# Mutating a minibinder against a Sulfolobaceae dodecin domain-containing protein

The starting design is a 67-residue minibinder that lays an extended N-terminal loop and its first helix against a dodecin domain-containing protein from Sulfolobaceae. All structures and binding changes here are computational predictions, and none has been checked by experiment.

Target: METNEEKKKYYAVTEIESVEVPSKFSSSRYHEHISSAIDEALKKTVDYLKAEGYEGKFSANINVFVREDKSVRLIQTVKTKLIVK

Starting binder: QNFYSENLSFDFDEDILSKEEQLQMMVAVWLNTFERLKEKGISEKEIIKLLAGMLRYIIKFYRKLVQ

Structure prediction before any mutation:
């Protein structure tokens, strides 16, 4: 039986390192896997950049959080590059 | 000069995260970003300028939480 919601819940928050792009921190929804949280946050960020008319390569930081007992803790930050076509 | 613009926003999934958890996440991002910029050799004065927009957003959020 593994329907217990006390299992680790991961969130990812993406930020873009740019002075020219309006700042938006895009958070994933709850995921049981870090990779899934990162993928969702990145997709929201790419969708935002496309919607605003940006193209090219962007540097971004992904802040990964774990939720435990009504609290969140930053467990890692991953730097990545995005390509928006 | 402002690294994070006035159009700064956090798009959290509010169905799961309390306002307190959202604040914790924003503060953690701010502090972590400060440290990363410092590691790149950017002066603390410049970092404060670059992160001022995010800090103002966090303070505004906090004020709404405690009223």
């Amino acid at each position: 039986m593994e329907t217990n919601e006390e299992k680790k819940k991961y969130y990812a928050v993406t930020e873009i390192e740019s002075v020219e792009v309006p700042s938006k921190f895009s958070s994933s929804r709850y995921h049981e896997h870090i990779s899934s949280a990162i993928d969702e946050a990145l997709k929201k960020t790419v969708d935002y950049l496309k919607a605003e008319g940006y193209e090219g390569k962007f540097s971004a930081n992904i802040n990964v959080f774990v939720r435990e007992d009504k609290s969140v803790r930053l467990i890692q930050t991953v730097k990545t590059k995005l390509i928006v076509k | 000069q402002n690294f994070y613009s006035e159009n700064l926003s956090f798009d959290f999934d509010e169905d799961i995260l309390s306002k307190e958890e959202q604040l914790q996440m924003m503060v953690a991002v701010w502090l972590n970003t400060f440290e990363r910029l410092k590691e790149k050799g950017i002066s603390e004065k410049e970092i404060i300028k670059l992160l001022a927009g995010m800090l103002r957003y966090i303070i505004k959020f906090y004020r709404k939480l405690v009223q």

The binder's loop runs alongside a target loop. Binder S9 and D11 make backbone hydrogen bonds to target F25, while binder L8 and F10 rest against that same residue. Helix 1 crosses the target's strands, with binder M25, A28 and V29 gathered around target F65. Farther along, binder N32 hydrogen-bonds to target N63 and T77, and binder R36 and K40 pair with target glutamates.

Each mutant is built on the incumbent, meaning the best design so far, and compared with it.

## V29K

V29K is predicted to weaken binding, so the starting design stays. The valine sits against target F25, N63 and F65, whereas the lysine mutant cannot be placed reliably. Burying a charge between two aromatic rings is the likely cost.

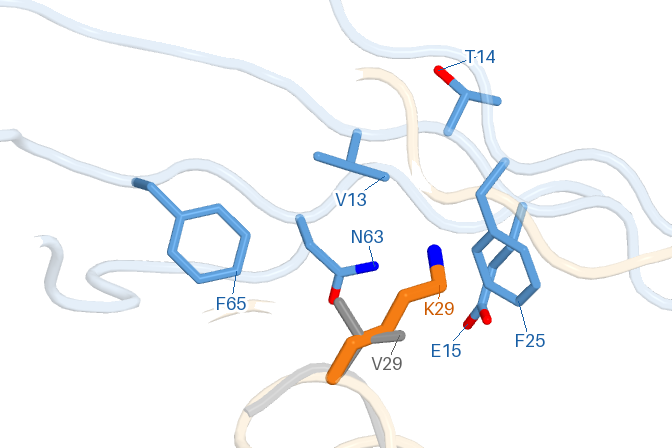
V29K overlaid on the earlier pose near target V13, F25, N63 and F65, with the old side chain gray, the new one orange and target residues blue. These views use one predicted model apiece and draw its polar contacts as dashes; the text follows the consensus of the predictions, so the two can differ.

## I16G and V29I

Together, I16G and V29I rank far higher, and this mutant becomes the incumbent. Isoleucine at 29 keeps the valine's contacts and also reaches target V13, suggesting that its extra carbon fills spare hydrophobic space. At 16, packing against target Y30 gives way to a glycine that only grazes target Y30 and R67. Either change could contribute, and this comparison cannot separate them.

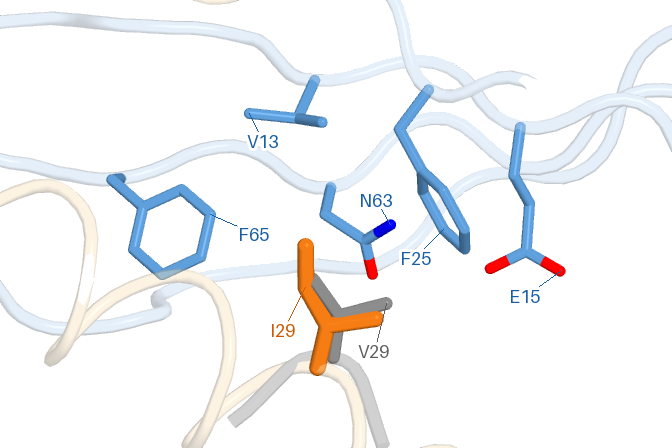
V29I among target V13, E15, F25, N63 and F65.

## D13T and M25W

The predicted effect of D13T with M25W is strongly negative, and neither is kept. In the incumbent, binder D13 makes backbone hydrogen bonds to target Y11 and S27 and lies against target R29. Binder M25 fits among target Y11, F65 and V72. The mutant has no dependable pose. A rigid indole may not fit where flexible methionine does, though removing an acid beside an arginine could also hurt.

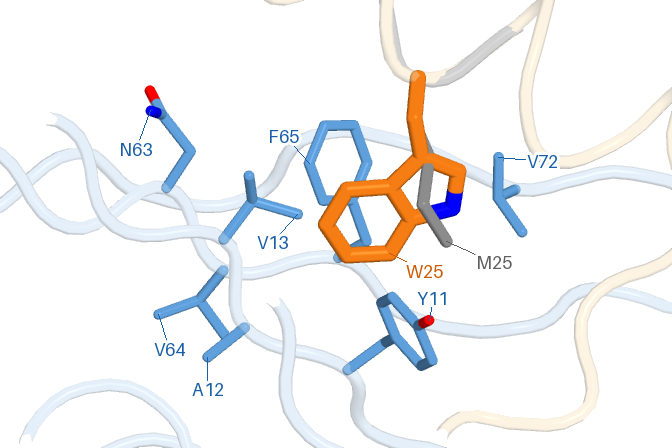
M25W superimposed on the earlier pose, with target Y11, V13, N63, F65 and V72.

## F10Y

F10Y is predicted to be neutral, leaving the incumbent in place. Either ring lies against target F25, so the hydroxyl seems to add little. Elsewhere the changes run both ways: binder N7 gains a backbone hydrogen bond with target S23, and target F25 picks up binder M54 while losing binder Y4 and I29.

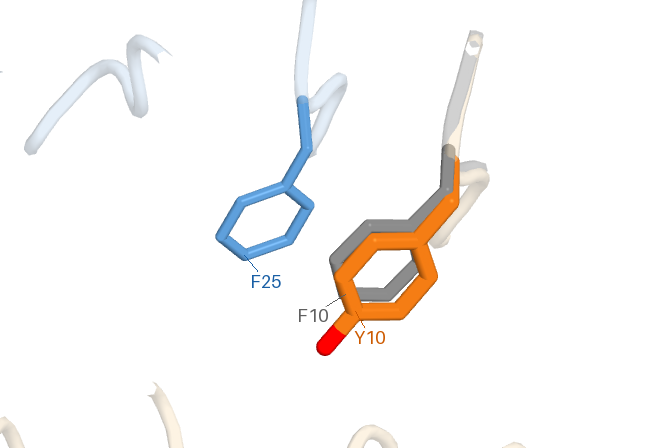
F10Y beside target F25.

## F12L and N32L

Combining F12L with N32L is predicted to be very harmful, and both are dropped. Binder F12 had contacted target Y11 and S27, while binder N32 touched target L74 and hydrogen-bonded to target T77. No trustworthy complex emerges for the mutant. Leucine supplies neither an aromatic face nor a side-chain hydrogen bond, and either loss might be responsible.

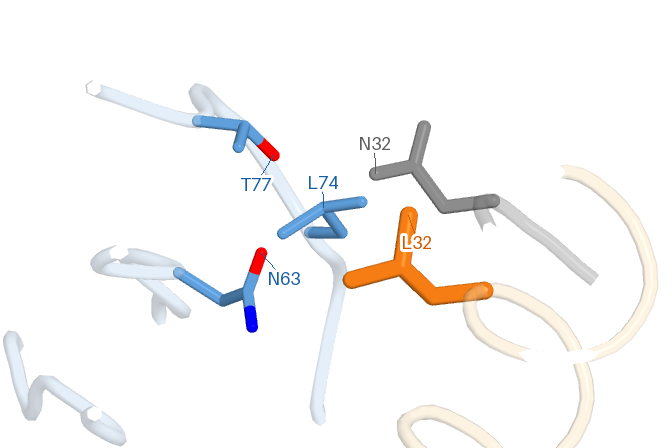
N32L near target N63, L74 and T77.

## F3L and G16S

F3L plus G16S is predicted to strengthen binding, and both carry forward. The contacts do little to explain why. Binder residue 3 only brushes target S23 before and after, and residue 16 trades faint contact with target Y30 and R67 for faint contact with Y11 and Y30. Serine might steady the loop relative to glycine, but its effect is not isolated.

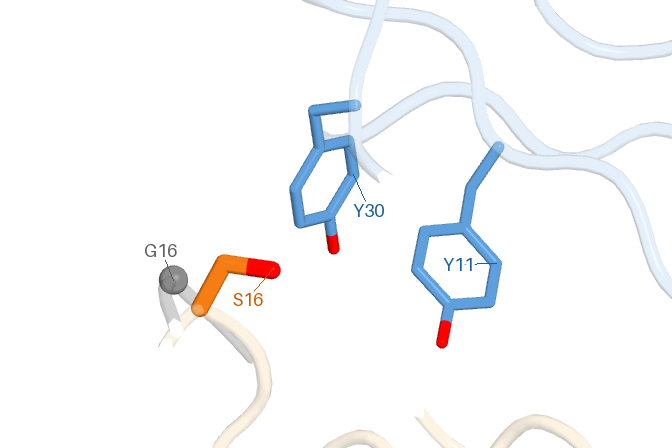
G16S next to target Y11 and Y30.

## L8E

The L8E mutant ranks far lower and is set aside. Leucine covers target S23 and F25, while glutamate hardly reaches S23 and leaves F25. Binder Y4, S5 and S9 also lose their interactions with target S23. A charge here appears to loosen the surrounding loop, and a salt bridge gained between binder R36 and target E15 does not compensate.

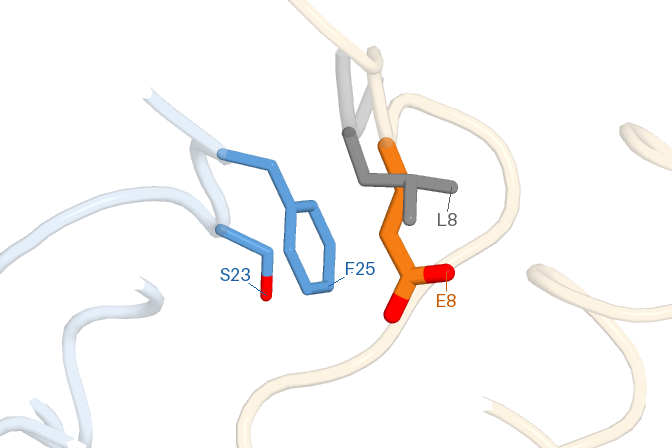
L8E with target S23 and F25.

## R36Q

R36Q is predicted to be harmless but no improvement, so arginine stays. Its salt bridge to target E17 disappears, and the glutamine merely skims target T77 and K79. That ion pair probably contributes little, as is common where water competes for the charges.

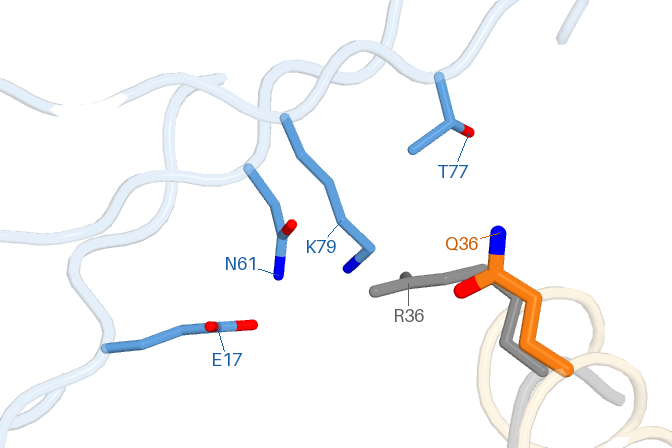
R36Q near target E17, N61, T77 and K79.

## L8F and S16V

L8F with S16V is predicted to be strongly deleterious, and the incumbent stands. Locally, little looks amiss: phenylalanine still meets target S23 and F25, and valine makes fuller contact with target Y30 than serine did. Helix 1 even gains polar contacts. However, binder Y4 loses its hold on target E15, S23 and F25. The larger ring may displace it, or a β-branched residue may suit position 16 poorly.

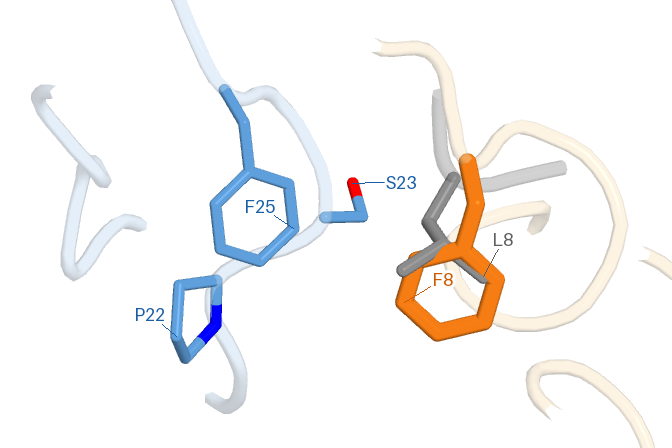
L8F beside target P22, S23 and F25.

## S16I

On its own, S16I ranks far lower, so serine is retained. Serine sits lightly beside target Y11 and Y30, and restoring the starting isoleucine leaves the binder's placement uncertain. Bulk or β-branching may strain this loop. That reading fits the earlier mutants, where glycine and serine accompanied gains and valine accompanied a loss.

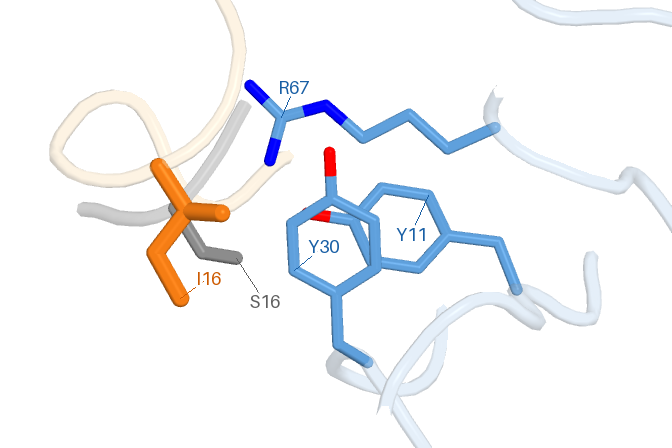
S16I with target Y11, Y30 and R67.

## L17V

The predicted effect of L17V is positive, making this the new incumbent. Both side chains nestle against target Y11 and Y30, and the only other contact change is a lost backbone hydrogen bond from binder S5 to target S23. The shorter residue may fit the tyrosines more comfortably, but the contacts alone do not account for the gain.

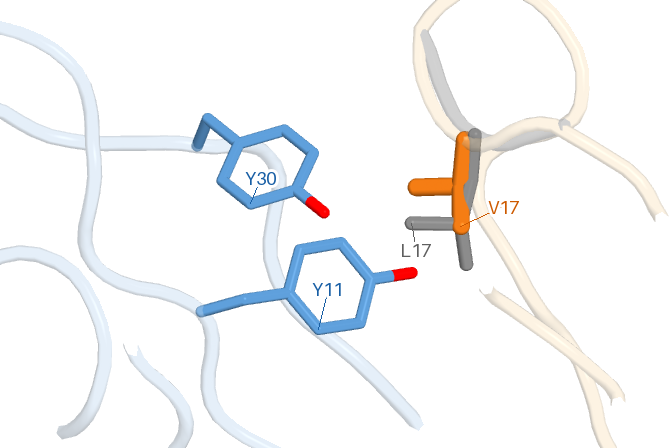
L17V beside target Y11 and Y30.

## E21W

E21W is predicted to be harmful and is not adopted. Glutamate hydrogen-bonds to target Y30 and touches target V72. Tryptophan spreads across target Y30, R67, K70, S71 and V72, but gives up the hydrogen bond, and binder Q24 stops packing against target V72. An acid plausibly suits this spot, near an arginine and a lysine, better than extra surface does.

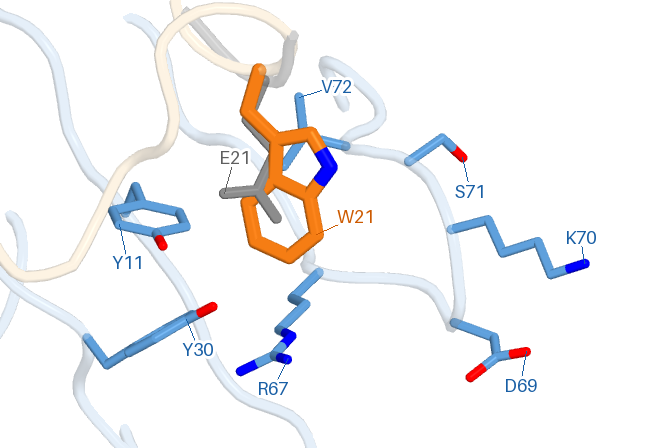
E21W among target Y30, R67, K70, S71 and V72.

## F12M and E21H

Pairing F12M with E21H is predicted to weaken binding greatly, so neither carries forward. Binder residue 12 moves from target Y11 to target S27, and binder D13 loses its backbone bond to that tyrosine. Histidine at 21 exchanges the hydrogen bond to target Y30 for one to the backbone of target K70. Each mutation thus gives up an interaction with a target tyrosine, and their shares of the loss are unknown.

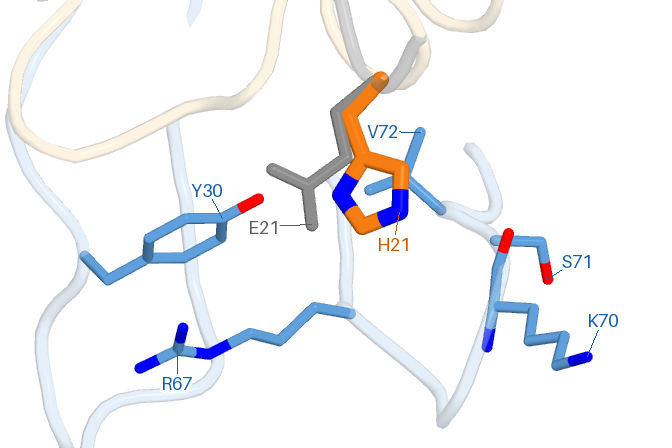
E21H near target Y30, R67, K70, S71 and V72.

## F10K and M25Y

The mutant carrying F10K and M25Y ranks far lower and is discarded. It yields no convincing bound arrangement, so only the old contacts offer clues. Lysine replaces a ring that lay against target F25, and tyrosine must fit methionine's space among target Y11, F65 and V72. As with M25W, crowding is plausible, but the accompanying mutation prevents a firm conclusion.

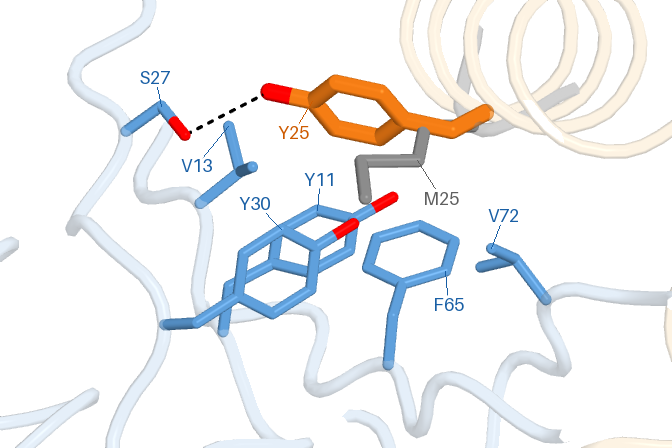
M25Y overlaid on the earlier pose, with target Y11, V13, Y30, F65 and V72.

## L8V

L8V has a strongly negative predicted effect, and leucine stays. Valine still touches target S23 and F25, but binder Y4 leaves target F25 and engages target E17. Glutamate and phenylalanine at position 8 also came with altered Y4 contacts, which suggests that leucine's particular shape helps organize the binder's N-terminal loop.

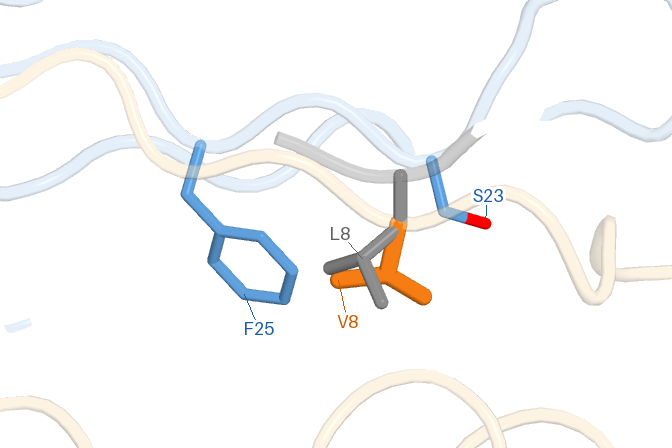
L8V next to target S23 and F25.

## D11N and Q24F

D11N together with Q24F is predicted to be highly deleterious, and the incumbent is unchanged. Binder D11 had rested against target K24 while its backbone bonded to target F25 and S27. Binder Q24 had lain against target S71 and V72, hydrogen-bonding to the latter's backbone. The mutant cannot be positioned with confidence. Asparagine removes a charge beside a lysine and phenylalanine cannot make glutamine's hydrogen bond, so either could matter.

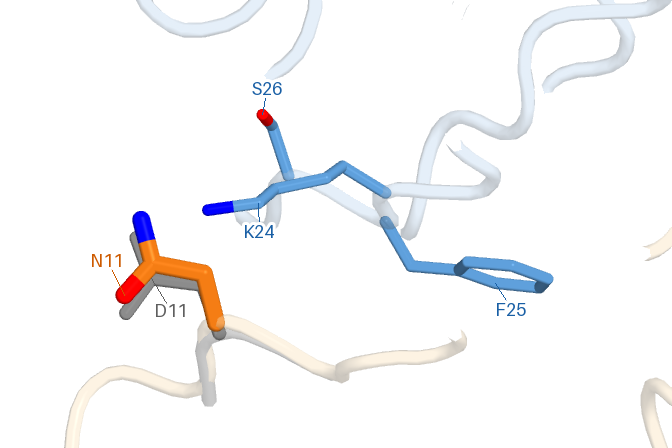
D11N beside target K24, F25 and S26.

## The final design

The best design overall carries F3L, I16S, L17V and V29I relative to the start. It ranks far higher than the starting design, and its interface is predicted with confidence.

Final binder: QNLYSENLSFDFDEDSVSKEEQLQMMVAIWLNTFERLKEKGISEKEIIKLLAGMLRYIIKFYRKLVQ

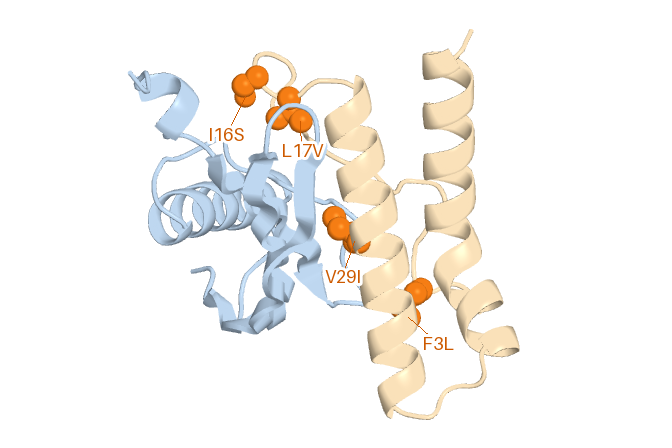
The final complex, with the target pale blue, the binder pale orange and the side chains that differ from the start as orange spheres.

## What this target wants

Along the target's S23 to S27 loop, the predictions favor backbone pairing through binder S9 and D11, with nonpolar side chains around target F25. Binder position 8 prefers leucine over valine or glutamate, while position 10 accepts phenylalanine or tyrosine.

Around target Y11 and Y30, they favor a small residue such as serine at binder position 16, valine at 17 and a hydrogen-bonding glutamate at 21. Over target F65, the favored binder surface is M25, A28 and a branched hydrophobic residue at 29, with isoleucine in the best design.

Binder D11, F12, D13, Q24, M25 and N32 are sensible to keep, although each was changed only in a double mutant. The salt bridge from binder R36 appears dispensable.

The predictions argue against charge at binder positions 8 and 29, isoleucine at 16, tryptophan at 21 and, more tentatively, large aromatics at 25. On this surface they favor a close fit and preserved hydrogen bonds over simply touching more of the target.